A minibinder against D-serine ammonia-lyase from Eubacteriales

The starting design is a 70-residue minibinder that lies against its target, D-serine ammonia-lyase from Eubacteriales, mainly through its first two helices. All structures described here are computer models, and the effects on binding are predicted from them rather than measured.

Target sequence: MDILDKLKNREEIYCPIKRNKDINLRFNLYDAFLAKKRFERFAPLFMEAFDEIDGPCYYKSDLLKSKLGDELYLKLDSELKVAHSVKARGGFNEVMCKVEDVLKKNNMLDKFNELSLDDIRKIMSEYTIEVSSTGNLGLSIGLCAKAFGFKAKVHMSRDAKDWKKKLLREAGAEVIEYDNDYTYAVKMGRASAEKNPMSYFVDDEMSEKLFLGYAASIFETTEEVEASGMIINSDEPLHVFLPCGVGGAPGGIAFALRSFFRENVRIYFIEPTEYPCMLYSYTIGEAASVNDIGLGGKTVADGLACSVPSKLVFPMLNSLVDGFFTFNDESILRVKKAIEESDKKIVEASSASALLAYEKLGRPKHSVLWITGSNVDK

Starting binder sequence: MKLFYKFIEKVIVAGRSEYLLEFFDFILKKQDKDDDDDDDDDYTDNIDEYFEKFIAKKEKQGTFKGIKIV

In silico complex, binder last:
Amino acid sequence: MDILDKLKNREEIYCPIKRNKDINLRFNLYDAFLAKKRFERFAPLFMEAFDEIDGPCYYKSDLLKSKLGDELYLKLDSELKVAHSVKARGGFNEVMCKVEDVLKKNNMLDKFNELSLDDIRKIMSEYTIEVSSTGNLGLSIGLCAKAFGFKAKVHMSRDAKDWKKKLLREAGAEVIEYDNDYTYAVKMGRASAEKNPMSYFVDDEMSEKLFLGYAASIFETTEEVEASGMIINSDEPLHVFLPCGVGGAPGGIAFALRSFFRENVRIYFIEPTEYPCMLYSYTIGEAASVNDIGLGGKTVADGLACSVPSKLVFPMLNSLVDGFFTFNDESILRVKKAIEESDKKIVEASSASALLAYEKLGRPKHSVLWITGSNVDK
Amino acid sequence: MKLFYKFIEKVIVAGRSEYLLEFFDFILKKQDKDDDDDDDDDYTDNIDEYFEKFIAKKEKQGTFKGIKIV
Repeated sequence: MDILDKLKNREEIYCPIKRNKDINLRFNLYDAFLAKKRFERFAPLFMEAFDEIDGPCYYKSDLLKSKLGDELYLKLDSELKVAHSVKARGGFNEVMCKVEDVLKKNNMLDKFNELSLDDIRKIMSEYTIEVSSTGNLGLSIGLCAKAFGFKAKVHMSRDAKDWKKKLLREAGAEVIEYDNDYTYAVKMGRASAEKNPMSYFVDDEMSEKLFLGYAASIFETTEEVEASGMIINSDEPLHVFLPCGVGGAPGGIAFALRSFFRENVRIYFIEPTEYPCMLYSYTIGEAASVNDIGLGGKTVADGLACSVPSKLVFPMLNSLVDGFFTFNDESILRVKKAIEESDKKIVEASSASALLAYEKLGRPKHSVLWITGSNVDK
Repeated sequence: MKLFYKFIEKVIVAGRSEYLLEFFDFILKKQDKDDDDDDDDDYTDNIDEYFEKFIAKKEKQGTFKGIKIV
């Protein structure tokens, strides 16, 4: 039974990739470094804008040794401030880049360090940031945009959770709800932004700024790997397990990991059996919708419920990843419970799926599960 | 990028990834001093040249403890 037949049958899959080692990517580690410097540059503004942010290292997450394995670690992006998800990395960099672009357009970027948060808010108040999302990206961008004084419009499909809508509205963002799916919300969000020359639409499928925000995580991650005592080499490589929805976050992280570790890392994308959009697209050789093969229903891994992969990341897959895994909801829920009980950490189902891949691969020495969010409902 | 890749491998083995940050800070400071729009610079094509300048500076300072760079 070939991979396409297994995908159509919602079977759990491990699909290794024969990786293309000729690395000619659009970006380099220096591009990620510039994003890291941006997080540092904005730190005083974030500390002033958000009570939750108590120091200049707000953009970093911990690497926790897991009780569920020998030399198994959790990268806790679920504990990133404000958005409590990996989407803080991409989303914040996108908004920060827009602040810088506006200041540059107004000949004020050179004076960045002289501008107060109130000065920033006054200037940004003329501009709108729009995003379409059912999840953590909309929360990340909406909260950050409002904090810096933008008008914010978050276009949400019928699947968006009420607590996220409430939090965005309390921050002053306009939440526009649709009775339709994510694809419709994206279409309407793009059309909304096109009508207003002062509006900027954040494109989850194409944004280089989201991508580089995720990639910037490499610099703290390498420090944490070193501090944990892991000795990484080609005989004992680092194994990194990345939950994958549209693919922007795992793509940016994978790009940076590959660029730094080269052949001393093994990188795996994990998808739910209902939304294997990367593996399906890889199998047929083009970015395509899982709806074309009768998939796209409900999954407990709602943060991964994306029918079409990132058009930015998909062409890079052969350079970045070593394989794909798909898992069903029953498997995911079982390991979600195991992580929460053993490591005493709240994890969303999307994040927990990474543990299944680690186990299926034989529990390899030096493994990191990227815990992308908590999805905690107040 | 042959010298840069050798540097990265030594950084990984030594567990001293902070030296990559020092190198990137060196690149950033050099670009700031030029104070020109350098959109046409390809960092990939020039990275070994930047690295050679960085190492020459560090050899004068004697600051790379525990890493044999070349």

From the binder's first helix, Ile8, Val11 and Ile12 gather around target Phe260, while Tyr5 rests against target Arg262 and Glu9 hydrogen-bonds to target Asn264. In the second helix, Ser17 hydrogen-bonds to target Thr222 and Glu226, Leu21 and Phe24 cover target Phe33 and Phe219, and Asp25 forms a salt bridge with target Lys37. Binder Ile27, Leu28 and Gln31, together with Tyr43 of the third helix, surround target Tyr30.

The first mutant changes binder Arg16 to His and Leu21 to Met, and is predicted to bind more weakly than the starting design. Loop position 16 only grazes target Glu226 with either side chain. Met21 keeps the leucine's contacts with target Phe33 and Phe219 but not Lys36, and binder Ile12 separates from target Ile232. A flexible methionine may fit the aromatic surface less well than a branched side chain, although the two substitutions cannot be judged separately. Neither is kept.

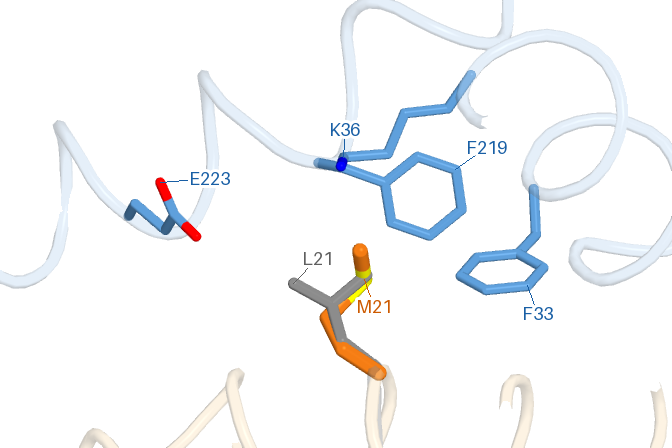
Binder Leu21 to Met, with the old side chain in gray, the new one in orange, and target Phe33, Lys36, Phe219 and Glu223 in blue. Only one of the repeated predictions is pictured each time, with dashes for its possible hydrogen bonds; some don't hold up in repeat predictions, and the text doesn't count them.

Changing binder Tyr5 to Asp and Arg16 to Tyr is also expected to hurt binding. Asp5 replaces the ring's contact with target Arg262 by a salt bridge, while Tyr16 remains at the fringe of target Glu226. Hydrogen bonds from binder Glu9 to target Asn264 and from binder Ser17 to target Thr222 disappear. These losses may outweigh both the salt bridge and the relief of a like-charge approach between binder Glu18 and target Glu226. The starting design stays.

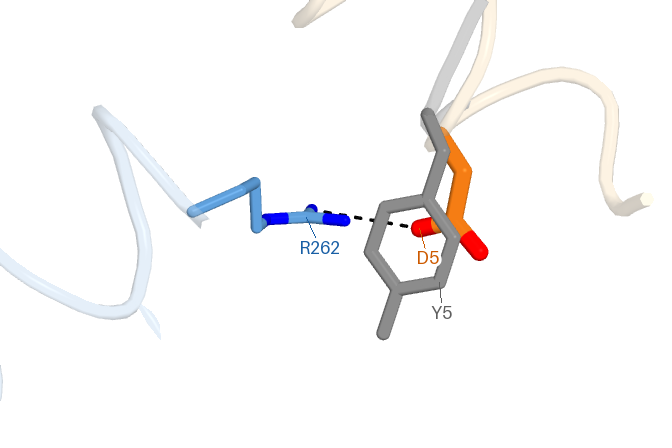
Binder Tyr5 to Asp, beside target Arg262.

With binder Leu21 changed to His and Leu28 to Phe, predicted binding is weaker. His21 stays against target Phe219 and hydrogen-bonds to Glu223, leaving Phe33 and Lys36. Phe28 retains the backbone hydrogen bond to target Tyr30 and the contact with Lys37, but trades Phe33 for Leu34. Binder Thr44 also meets target Asn28. Withdrawing both second-helix side chains from target Phe33 may cost more than the new contacts return, and the pair is dropped.

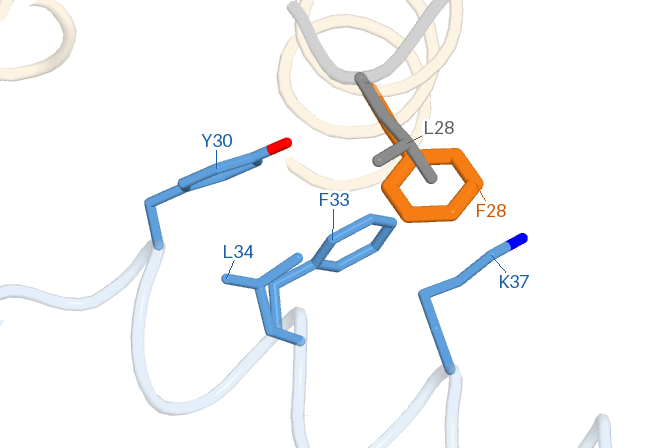
Binder Leu28 to Phe, among target Tyr30, Phe33, Leu34 and Lys37.

The binder substitutions Glu9 to Ala and Arg16 to Val are predicted to destabilize the complex severely. The mutant cannot be placed reliably on the target, so its contacts are unknown. Alanine cannot make the glutamate's side-chain hydrogen bond to target Asn264, and a β-branched valine may strain the loop where arginine skimmed target Glu226, but both explanations are conjecture. The mutant is discarded.

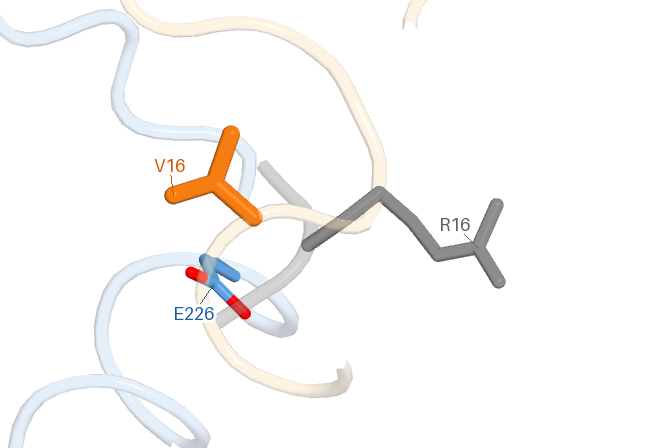
Binder Arg16 to Val near target Glu226, with the mutant laid onto the earlier design's pose.

A mutant combining binder Ser17 to His with Tyr43 to Ala is predicted to bind much more weakly. His17 hydrogen-bonds to target Glu226 and touches Phe260, but lacks the serine's bond to Thr222 and its backbone bond to Glu226. Ala43 still reaches target Tyr30. Along the first helix, binder Glu9, Val11 and Ile12 lose target Asn264, Phe260 and Ile232, respectively. A bulky ring at position 17 may lever that helix away, though removing the tyrosine ring could also contribute. Neither substitution is retained.

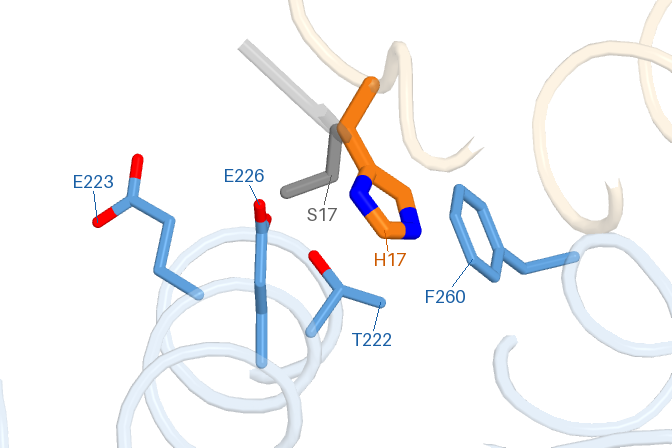
Binder Ser17 to His, with target Thr222, Glu223, Glu226 and Phe260.

Changing binder Ile8 to Leu and Val11 to Ile is predicted to stabilize the complex. Both first-helix positions lie against target Phe260 before and after, and binder Leu28 loses its contact with target Lys37, so the pattern of contacts does not explain the gain. Shifted branching at position 8 and an extra carbon at position 11 may together fit the aromatic ring more closely. This mutant becomes the best design so far, and both substitutions are carried forward.

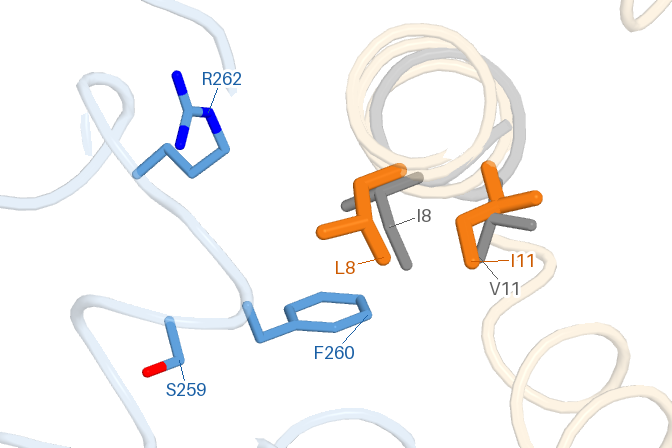
Binder Ile8 to Leu and Val11 to Ile, near target Ser259, Phe260 and Arg262.

On this new background, binder Ser17 to Leu with Thr44 to Arg is expected to hurt binding greatly. Like the serine in this design, Leu17 touches target Phe260, but it gives up the hydrogen bonds to Thr222 and Glu226 and sets a nonpolar group against acidic Glu223. Arg44 forms a salt bridge with target Asp31, where threonine only brushed Asn28. Binder Leu21 also leaves target Lys36, and binder Glu18 moves away from target Glu226. Together with the histidine mutant, this suggests that position 17 suits a small hydrogen-bonding residue, although neither mutant isolates it. The pair is rejected.

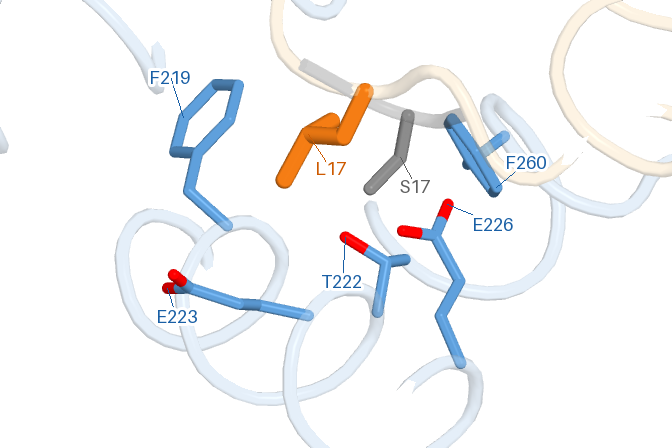
Binder Ser17 to Leu, with target Phe219, Thr222, Glu223, Glu226 and Phe260.

In the binder's third helix, Tyr43 to Val and Thr44 to Phe give a mutant predicted to bind more tightly. In the best design so far, Tyr43 no longer has a consistent partner and Thr44 only skims target Asn28. Now Val43 meets target Tyr30, Phe44 lies against both Asn28 and Tyr30, and binder Leu28 regains target Lys37. Fuller nonpolar cover of the target's tyrosine ring plausibly explains the joint effect. Both substitutions are carried forward alongside Leu8 and Ile11.

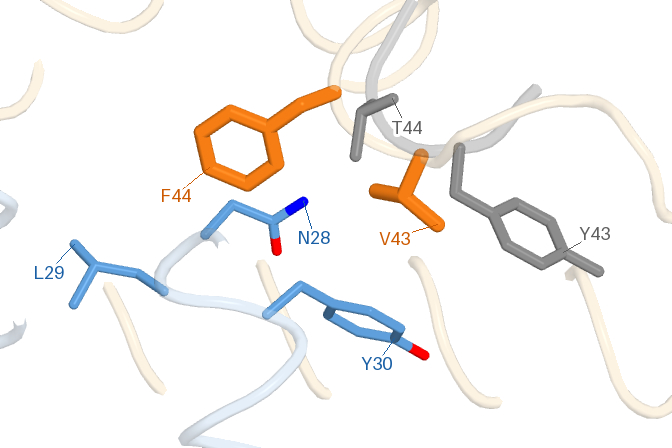
Binder Tyr43 to Val and Thr44 to Phe, beside target Asn28, Leu29 and Tyr30.

When binder Asp38 is changed to Gln and Asp40 to Ser, predicted binding is about the same. Neither loop aspartate engages the target consistently, and nor does Gln38. Ser40 adds a backbone hydrogen bond to target Asn28 and a hydrogen bond to Asp31, while binder Asp25 comes against target Phe33. Such bonds may only repay the cost of displacing water and ordering a loop. The substitutions are not adopted.

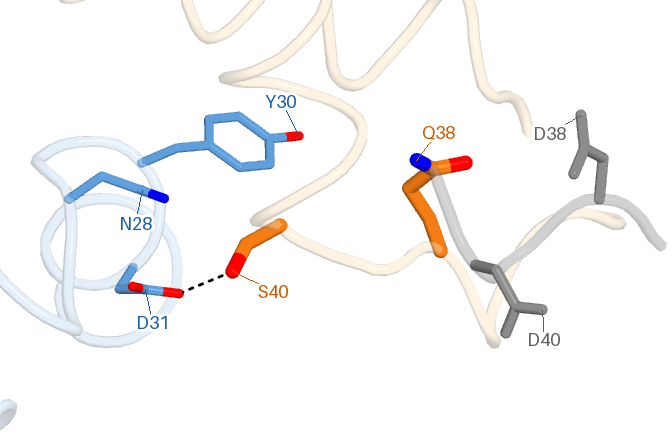
Binder Asp38 to Gln and Asp40 to Ser near target Asn28, Tyr30 and Asp31, with the old binder laid onto the new pose.

Binder Lys6 to Gln with Leu21 to Ile is expected neither to help nor to hurt. Position 6, in the first helix, has no lasting contact with the target in either form. Ile21 keeps target Phe219 but relinquishes Phe33 and Lys36, suggesting that these contacts of the leucine are dispensable here. The best design so far is unchanged.

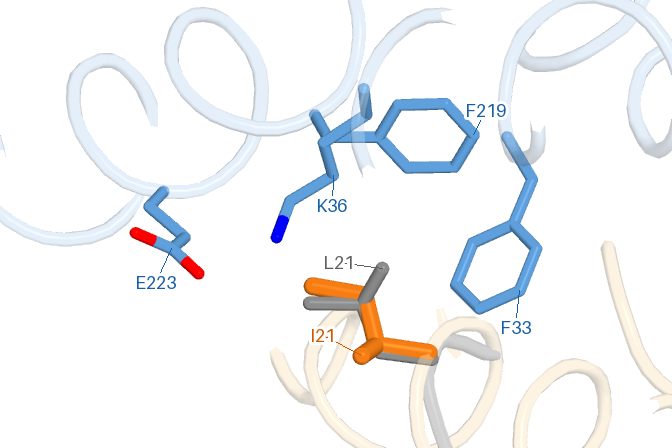
Binder Leu21 to Ile, with target Phe33, Lys36, Phe219 and Glu223.

Pairing binder Leu21 to Ile with Gln61 to Lys likewise leaves predicted binding essentially level. Neither residue at position 61, in the third helix, holds a contact with the target, and Ile21 again retains only target Phe219. The same result with a different companion supports the inference that either branched hydrophobic residue serves at position 21. This pair is also set aside.

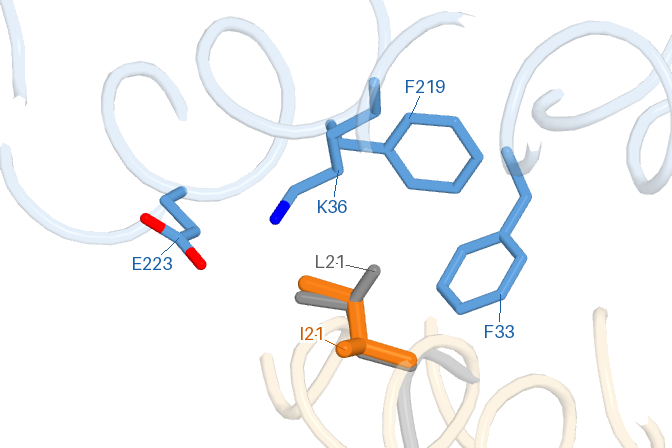
Target Phe33, Lys36, Phe219 and Glu223 around the binder substitution Leu21 to Ile.

Changing binder Leu8 to Phe and Leu21 to Glu is predicted to destabilize the complex. Phe8 keeps target Phe260 and extends to Leu29. Glu21 stays against target Phe219 and forms a salt bridge with Lys36 but leaves Phe33, which binder Asp25 now touches. The salt bridge may not compensate for stripping water from a carboxylate beside an aromatic ring, or the larger residue at position 8 may crowd its site. Neither substitution is kept.

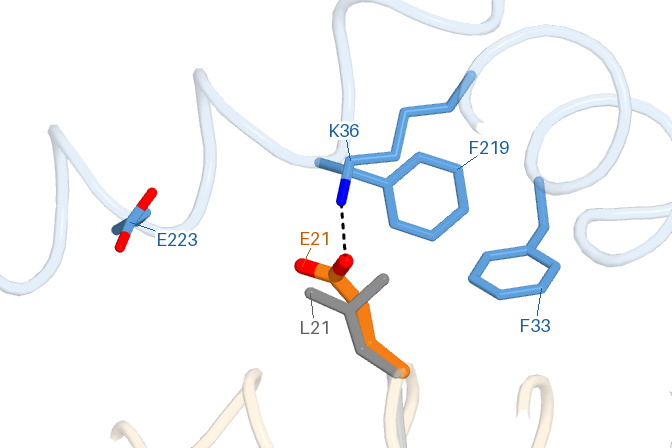
Binder Leu21 to Glu, among target Phe33, Lys36, Phe219 and Glu223.

With binder Phe24 changed to Ala and Leu28 to Ile, predicted binding is far weaker, and the mutant is discarded. No dependable model of the complex emerges, so only the old contacts offer a guide. Phe24 spans target Leu29, Tyr30, Phe33 and Phe219, a surface that a methyl group could hardly cover. Leu28 adjoins target Tyr30, Phe33 and Lys37, and β-branching there could also disturb the helix. Loss of the ring is the likelier cause, but it is not tested alone.

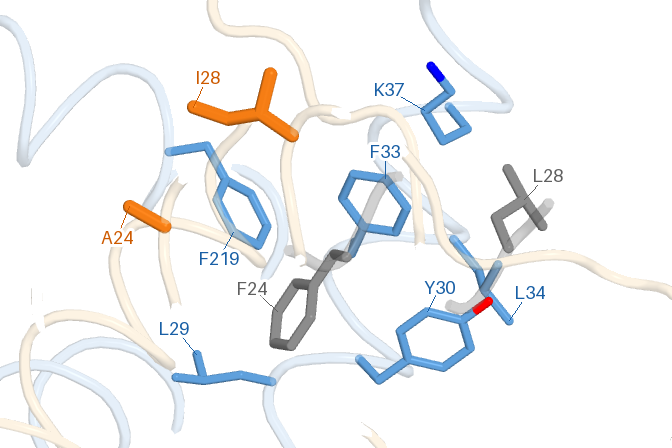
Binder Phe24 to Ala and Leu28 to Ile, laid onto the earlier design's pose, with target Leu29, Tyr30, Phe33, Leu34, Lys37 and Phe219.

The best design overall carries Ile8 to Leu, Val11 to Ile, Tyr43 to Val and Thr44 to Phe. It is predicted to bind more tightly than the starting design, and its interface is modelled with confidence.

Final binder sequence: MKLFYKFLEKIIVAGRSEYLLEFFDFILKKQDKDDDDDDDDDVFDNIDEYFEKFIAKKEKQGTFKGIKIV

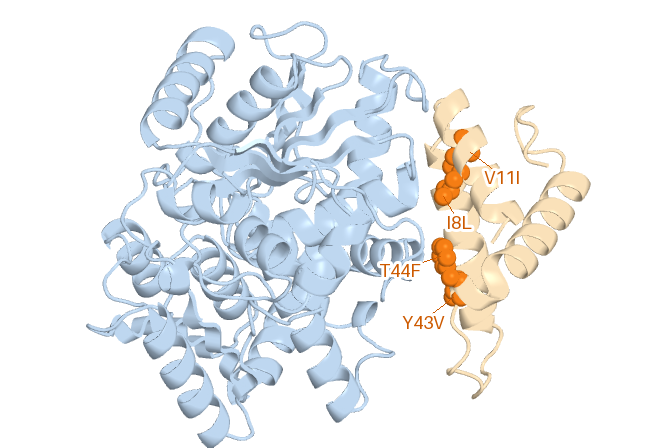
The whole final complex, with the target in pale blue, the binder in pale orange and the side chains that differ from the start as orange spheres.

Against this target, the predictions favor nonpolar cover of its aromatic residues. Binder Leu8, Ile11, Ile12 and Leu20 supply aliphatic side chains around target Phe260. Binder Phe24 provides a large ring across target Tyr30, Phe33 and Phe219, flanked by Leu28 and by leucine or isoleucine at position 21. Binder Ile27, Val43 and Phe44 extend the cover of target Tyr30. The favored designs also keep a small polar Ser17 at target Thr222 and Glu226, Glu9 at target Asn264, and Asp25 opposite target Lys37.

Because every mutant carries a pair of substitutions, advice on single positions remains an inference. With that limit, the predictions argue against bulky residues at binder position 17, polar or charged residues at position 21, and truncation of Phe24, and no mutant that replaces Arg16 fares well. They give little reason to trade existing packing for a new salt bridge or hydrogen bond, since none of the mutants that gains one is predicted to bind more tightly.